Engineer: The target is a STAS/SEC14 domain-containing protein from Pseudarthrobacter, and the binder is a 79-residue minibinder.

Target sequence: MELNGQESNVVTIDLSRHGYLHVRWTPGAVVTATEATAMKSRAVEISSGRALPMLVEMSNLEWVGRRAREIFAAPWPLARMALVGASPVDEVIAIFYASQHDHSCPTRFFTSVDEAVTWLTE

Starting binder: MHKQIIKKFEKFLEEIKKIFKPDENPAAKYFSKKLIKAMQARLKKIEKSGMSVKEVEKIIEEYKKELERFIRFFFSDDQ

Backbone model:
């Protein structure tokens, strides 16, 4: 699939038919403050401002800048966040992100997309 | 035996804790403990699995690369 020049090559965000936002990274993704801001704006646009659940697959993510992490830690209209990763470092990054979040929504780490979706759609 | 290889790597993980101690930022020190605990938990499952020595060696090499990702995540400065 080719990009039409309207979206970032860093991340895709889709609204699943089960009502959660599904985030996937482009291989080797590097997220700066600009990309983090655009991603949050796009998520709000897709959800029409509703607090929807979000599933983030952590694979492919190479690096998130300090300012980008601060932008993600600021309030965000999300009902729940599931972080799905495979490695011990993915788990630690998820714990780090959860420690930065203002407790506006429950956040959990999973090693399985299926388990994450189950939790998000309870 | 893969138990011997796992034990050597666990000892290496304990030495890595010392690298983050004296002058590292407090978040890196705290999260390195979490990382090492997570790796040790997974190594216990591997030890019980009956995997071959070569399979265990590959996993340990992957964990070494993961330590590099951790260092990059917590010690790289940017805007």
């Amino acid at each position: 699939m080719e990009l039409n020049g309207q979206e970032s090559n860093v991340v895709t965000i889709d609204l699943s038919r089960h009502g959660y936002l599904h985030v996937r990274w482009t291989p080797g993704a590097v997220v700066t403050a600009t990309e983090a801001t655009a991603m949050k704006s796009r998520a709000v646009e897709i959800s029409s401002g509703r607090a929807l659940p979000m599933l983030v697959e952590m694979s492919n993510l190479e690096w998130v800048g300090r300012r980008a992490r601060e932008i993600f830690a600021a309030p965000w209209p999300l009902a729940r966040m599931a972080l799905v990763g495979a490695s011990p470092v993915d788990e630690v990054i998820a714990i780090f992100y959860a420690s930065q979040h203002d407790h506006s929504c429950p956040t959990r780490f999973f090693t399985s997309v299926d388990e994450a979706v189950t939790w998000l759609t309870e | 035996m893969h138990k011997q290889i796992i034990k050597k790597f666990e000892k290496f993980l304990e030495e890595i804790k010392k690298i983050f101690k004296p002058d590292e930022n407090p978040a890196a020190k705290y999260f390195s403990k979490k990382l090492i605990k997570a790796m040790q938990a997974r190594l216990k499952k591997i030890e019980k699995s009956g995997m071959s020595v070569k399979e265990v060696e590959k996993i340990i090499e992957e964990y070494k690369k993961e330590l590099e990702r951790f260092i990059r995540f917590f010690f790289s400065d940017d805007q």

How does the binder sit?

Analyst: All structures and outcomes here come from prediction, not from laboratory measurement. The binder's second and third helices lie against a largely hydrophobic target helix. Binder Phe31, Leu35, Met39, Phe70, Phe73 and Phe74 together cover target Pro88, Val89, Val92, Ile93, Ile95 and Phe96. Around them, binder Arg42, Arg69, Arg72 and Asp77 form salt bridges with target Glu91, Asp90, Glu62 and Arg66, respectively.

Engineer: What does M39Y do in the second helix?

Analyst: The calculation favors it, and it becomes the best design so far. Methionine touches target Pro88, while tyrosine reaches Val89 too. The broader ring probably covers this nonpolar spot better, although binder Arg42 loses its salt bridge to target Glu91.

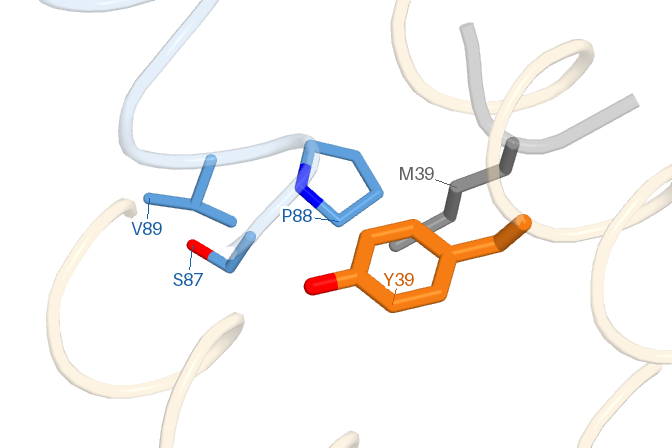
M39Y beside target Ser87, Pro88 and Val89, with the old side chain gray, the new one orange and target residues blue. Here and below, any dashes link polar atoms that lie close in one sampled model; a bond that most other predictions lack is treated as absent in the text.

Engineer: And L35K/L67E/R72K, across both helices?

Analyst: That is strongly disfavored, with no reliable placement of the binder. Binder Leu35 had covered target Pro88, Val89 and Val92, Leu67 had grazed Val89, and Arg72 had paired with Glu62. Putting charges beside a hydrophobic patch may be costly, but the replacements cannot be separated.

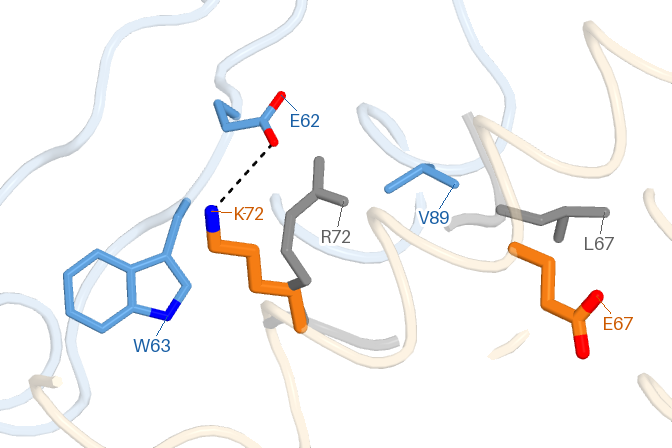
R72K and L67E with target Glu62, Trp63 and Val89.

Engineer: What about Y39F, removing the tyrosine's hydroxyl?

Analyst: It is disfavored. Phenylalanine still rests on target Pro88 and Val89, so those contacts don't explain the difference. Binder Glu66 gains a hydrogen bond to target Ser87 but also sits near Asp90, where like charges may repel. Tyr39 stays.

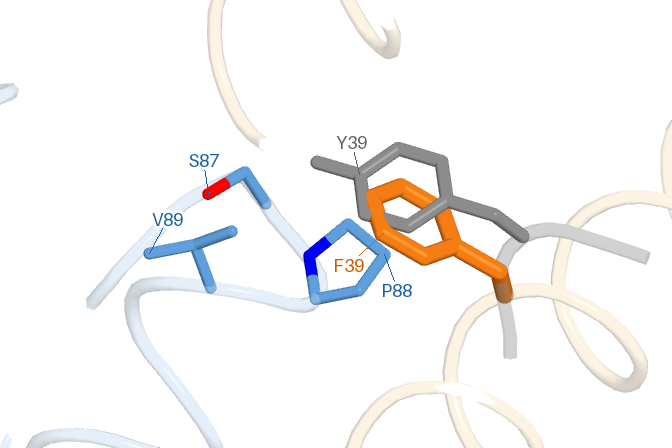
Y39F with target Ser87, Pro88 and Val89.

Engineer: How does F31L/L35G/E66M fare?

Analyst: The calculation strongly disfavors it and cannot settle on a bound arrangement. Binder Phe31 had lain on target Val92, Ile95 and Phe96, and Glu66, in the third helix, on Ser87 and Val89. Glycine removes the Leu35 side chain and tends to loosen helices, a plausible but unisolated cause.

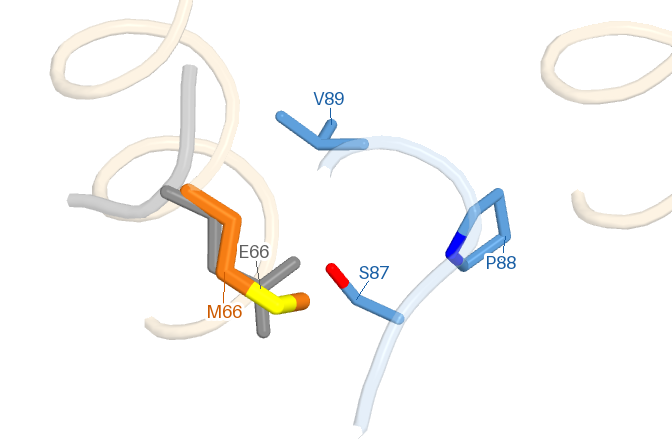
E66M with target Ser87, Pro88 and Val89.

Engineer: Suppose the third helix takes L67M/F70I/R72K.

Analyst: This variant is heavily disfavored, and its position on the target is uncertain. Binder Phe70 had pressed against target Val89, and Arg72 had bonded to Glu62 and Trp63. Branched isoleucine may fit poorly, or lysine may not reproduce those bonds; either is only an inference.

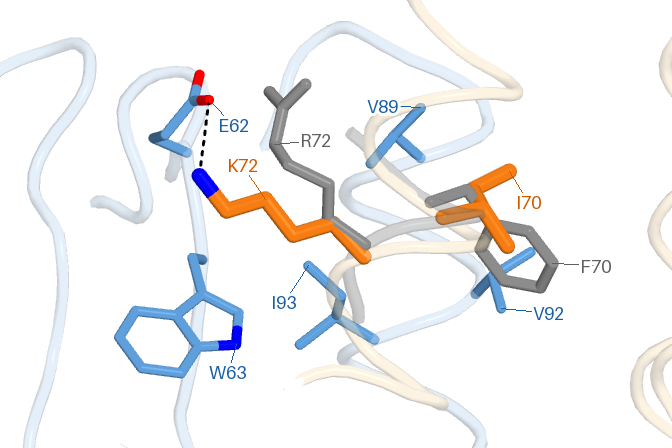
F70I and R72K with target Glu62, Trp63, Val89, Val92 and Ile93.

Engineer: What happens with R69E in that helix?

Analyst: It is strongly disfavored on its own, leaving no dependable model of the complex. Binder Arg69 had hydrogen-bonded to the backbone of target Leu61, leaned on Glu62 and paired with Asp90. Glutamate between two acidic target residues would likely be repelled.

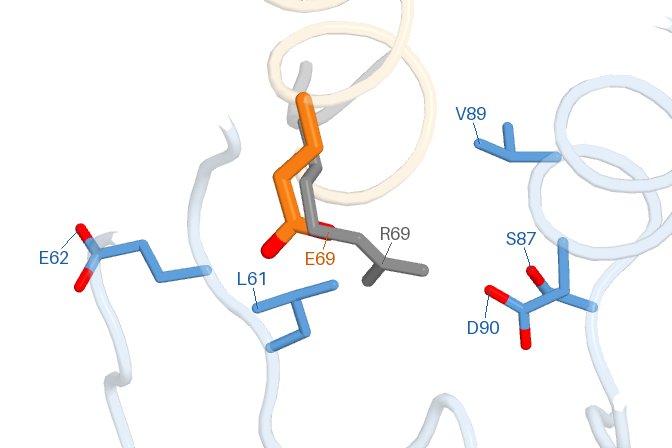
R69E with target Leu61, Glu62, Ser87, Val89 and Asp90.

Engineer: And A38E/F70H/S76Y?

Analyst: The calculation disfavors it, and the binder's placement is unclear. Binder Ala38, in the second helix, had touched target Pro88, Phe70 had met Val89, and Ser76, in the tail loop, had met Trp63. Making the first two more polar could spoil their packing, though none of these replacements is examined alone.

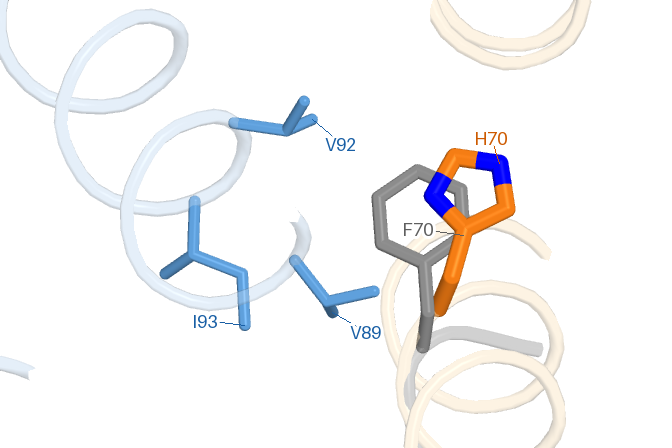
F70H with target Val89, Val92 and Ile93.

Engineer: How about E66S/R72M/S76Y?

Analyst: It is disfavored, and the binder shifts. Its Ser66 only brushes target Val89, while Met72 and Tyr76 hold no lasting contact, giving up Glu62 and Trp63. Binder Leu35 also leaves target Pro88 and Val89. New contacts from binder Tyr30 and Arg42 apparently do not compensate.

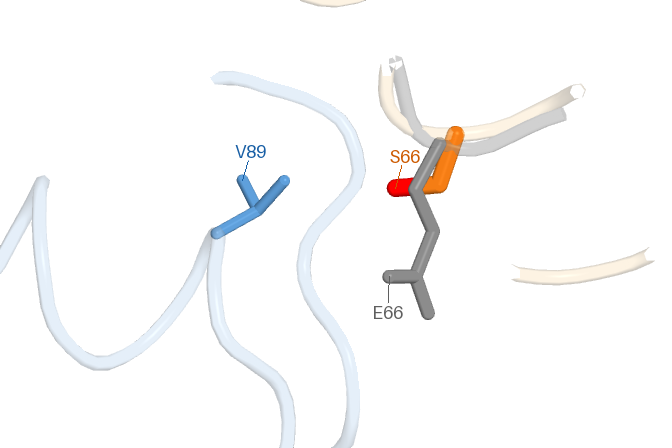
E66S near target Val89, with the old binder overlaid on the new pose.

Engineer: What comes of F31L/E66Q/F73Y?

Analyst: This one is favored and becomes the best design so far. Binder Leu31 keeps the phenylalanine's partners. Gln66 stays on target Ser87 and removes a negative charge near Asp90. Tyr73, late in the third helix, trades target Phe96 for Val64 while keeping Arg69 and Ile93. Binder Lys34 also reaches target Glu91. Less repulsion and a better-placed ring could both contribute.

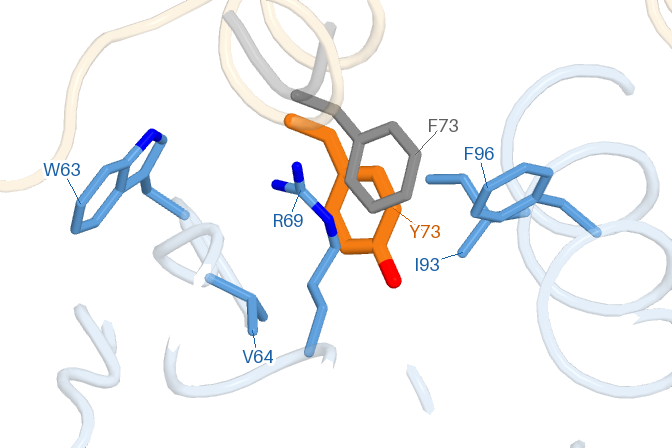
F73Y with target Trp63, Val64, Arg69, Ile93 and Phe96.

Engineer: Does Q79N, at the binder's very end, matter?

Analyst: The calculation is essentially indifferent, so Gln79 stays. Neither amide keeps a hold on the target, as might be expected of a loose terminus. Binder Leu67 gains contact with target Val89, without evident benefit.

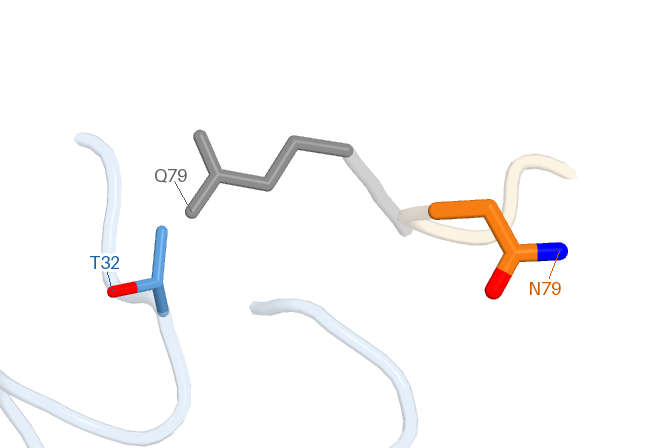
Q79N with target Thr32.

Engineer: What about R69Q?

Analyst: It is neither favored nor disfavored, and is not kept. In this design binder Arg69 only skims target Glu62, and glutamine just skims Leu61, Glu62 and Asp90. A positive charge therefore seems dispensable here.

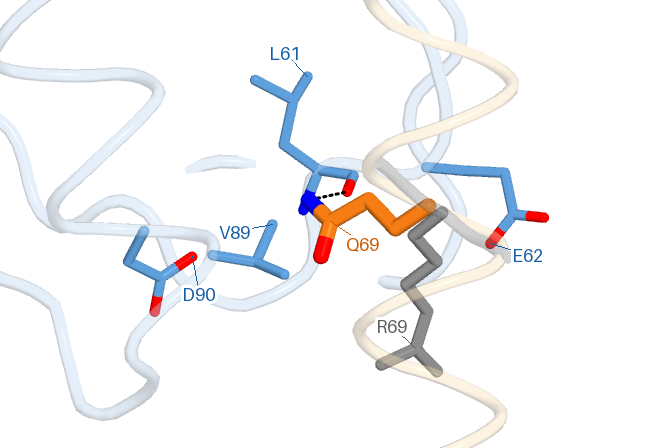
R69Q with target Leu61, Glu62, Val89 and Asp90.

Engineer: And R69F at the same position?

Analyst: The calculation strongly favors it, making it the best design so far. Where arginine made glancing contact, the ring settles against target Leu61, Glu62 and Ile93. Binder Arg72 moves its hydrogen bond from target Trp63 to the Glu62 backbone. The site appears to reward nonpolar bulk, which neither glutamine nor glutamate supplies.

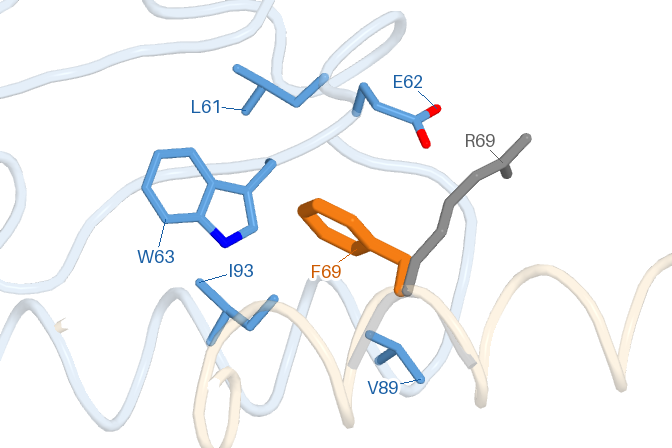
R69F with target Leu61, Glu62, Trp63, Val89 and Ile93.

Engineer: What does A27F/L35A/F70M do?

Analyst: It is favored and carried forward as the best design so far. In the second helix, Phe27 reaches target Phe96 where alanine had no stable contact, while Ala35 gives up most of leucine's packing. Met70 adds target Val92 to Val89. Binder Phe69 moves from target Leu61 and Glu62 to Trp63, and Phe74 gains Val92. Coverage seems to be redistributed, with no single replacement earning the credit. Evidently position 35 need not be large in this combination.

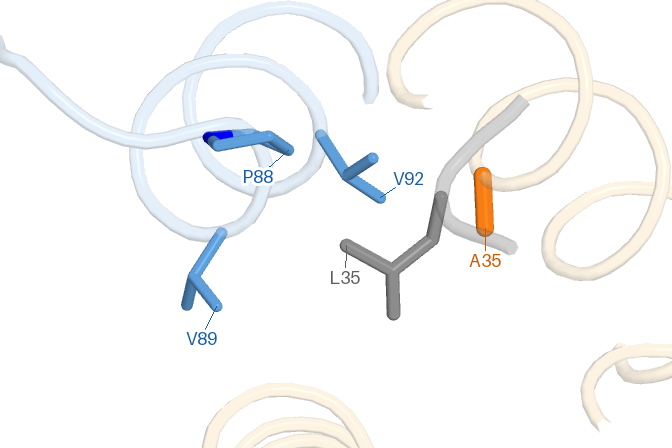
L35A with target Pro88, Val89 and Val92.

Engineer: How is R42E/F74Y/S76M received?

Analyst: It is strongly disfavored, with no convincing bound arrangement. Binder Arg42, in the second helix, had bonded to target Glu91 and the Ala86 backbone. Phe74 had covered target Val92, Ile93 and Phe96, and Ser76 had made a backbone hydrogen bond to Arg66. Reversing the charge facing Glu91 or burying a hydroxyl could each hurt.

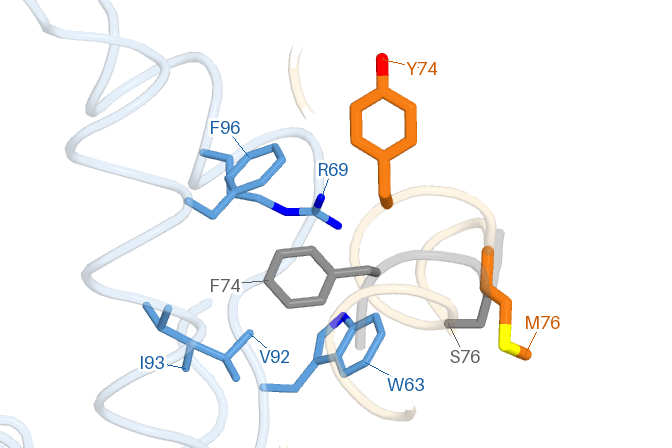
F74Y and S76M with target Trp63, Arg69, Val92, Ile93 and Phe96.

Engineer: What about L31M alone?

Analyst: The calculation comes out heavily against it and no longer places the binder reliably. Binder Leu31 has only slight contact with target Val92 by now, so the contacts don't account for so large an effect.

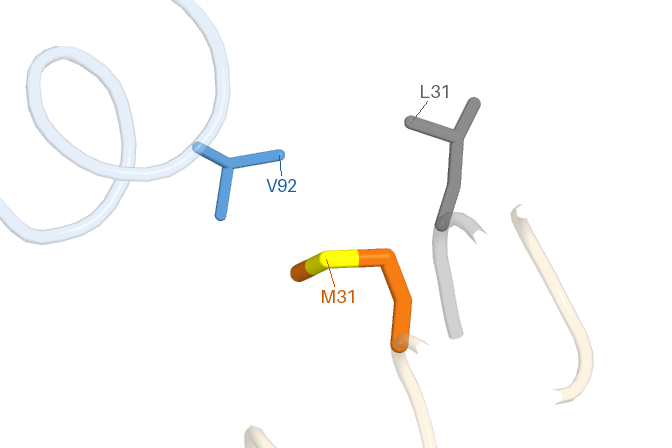
L31M near target Val92, with the variant overlaid on the earlier design's pose.

Engineer: And R42P/Y73R/D78E?

Analyst: That variant is strongly disfavored, its binding geometry unresolved. Proline cannot make binder Arg42's bonds and tends to break helices. Tyr73 had rested on target Trp63, Arg69 and Ile93, and arginine would bring like charges together there. In the binder's tail, Asp78 had bonded to target Trp63, Arg66 and Arg69. Any of these replacements might be responsible.

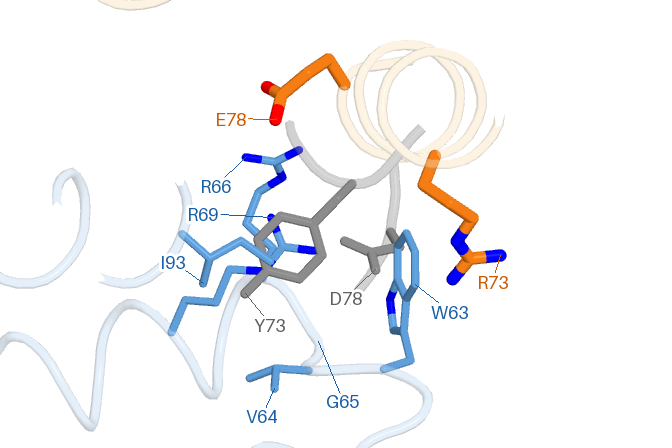
D78E and Y73R with target Trp63, Val64, Gly65, Arg66, Arg69 and Ile93, the variant overlaid on the earlier design's pose.

Engineer: How does Y73H compare?

Analyst: It is strongly disfavored, and no trustworthy complex emerges. Histidine is smaller and more polar than tyrosine or the original phenylalanine. It probably fills the space among target Trp63, Arg69 and Ile93 less well.

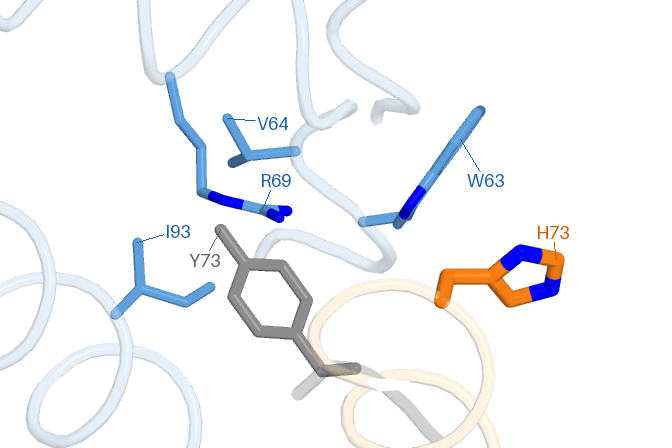
Y73H with target Trp63, Val64, Arg69 and Ile93.

Engineer: What of Q66M/D78E/Q79R?

Analyst: The calculation disfavors it by a wide margin and leaves the binder's position in doubt. Binder Gln66 had touched target Val89, while Gln79 was free. Glutamate keeps Asp78's charge, but its extra length may upset the bonds to target Trp63, Arg66 and Arg69. A new arginine next door could also interfere.

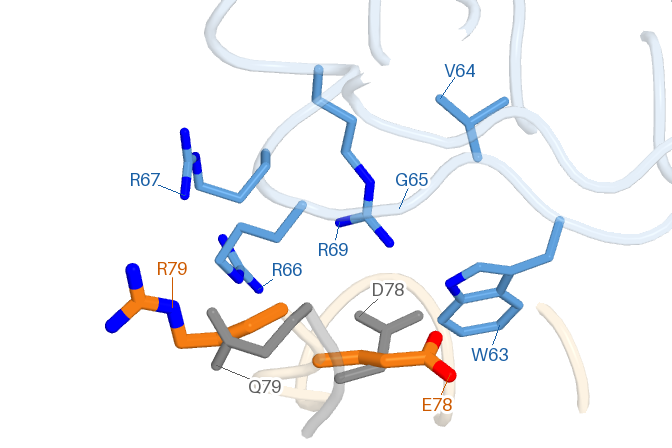
D78E and Q79R with target Trp63, Val64, Gly65, Arg66, Arg67 and Arg69.

Engineer: Which design is best overall?

Analyst: It carries A27F/F31L/L35A/M39Y/E66Q/R69F/F70M/F73Y. The calculation strongly favors it over the start, and its predicted interface is confident.

Final binder: MHKQIIKKFEKFLEEIKKIFKPDENPFAKYLSKKAIKAYQARLKKIEKSGMSVKEVEKIIEEYKKQLEFMIRYFFSDDQ

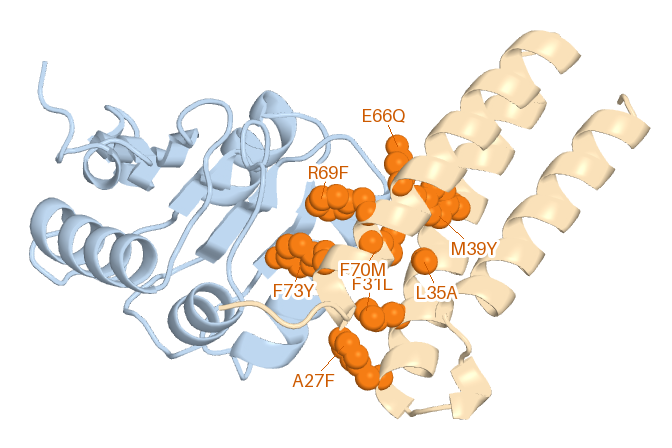
The whole final complex, with the target pale blue, the binder pale orange and side chains that differ from the start as orange spheres.

Engineer: So what does this target want from a binder?

Analyst: The predictions favor broad nonpolar coverage of its helix: binder Tyr39 and Ala38 on target Pro88, Met70 and Phe74 over Val89, Val92 and Ile93, and Phe27 and Tyr30 on Phe96. They also favor large aromatic side chains at binder positions 69 and 73, beside target Trp63. Single replacements support Tyr39, Phe69 and Tyr73, and favor leucine over methionine at 31 for unclear reasons.

At the edges, the favored design has binder Arg42 facing target Glu91, neutral Gln66 by Val89, and Asp78 between Arg66 and Arg69, although none of these is isolated. The predictions argue against an acid at binder position 69 and histidine at 73. More tentatively, since the evidence comes from combined replacements, they discourage charges against the hydrophobic patch and glycine or proline within the binding helices.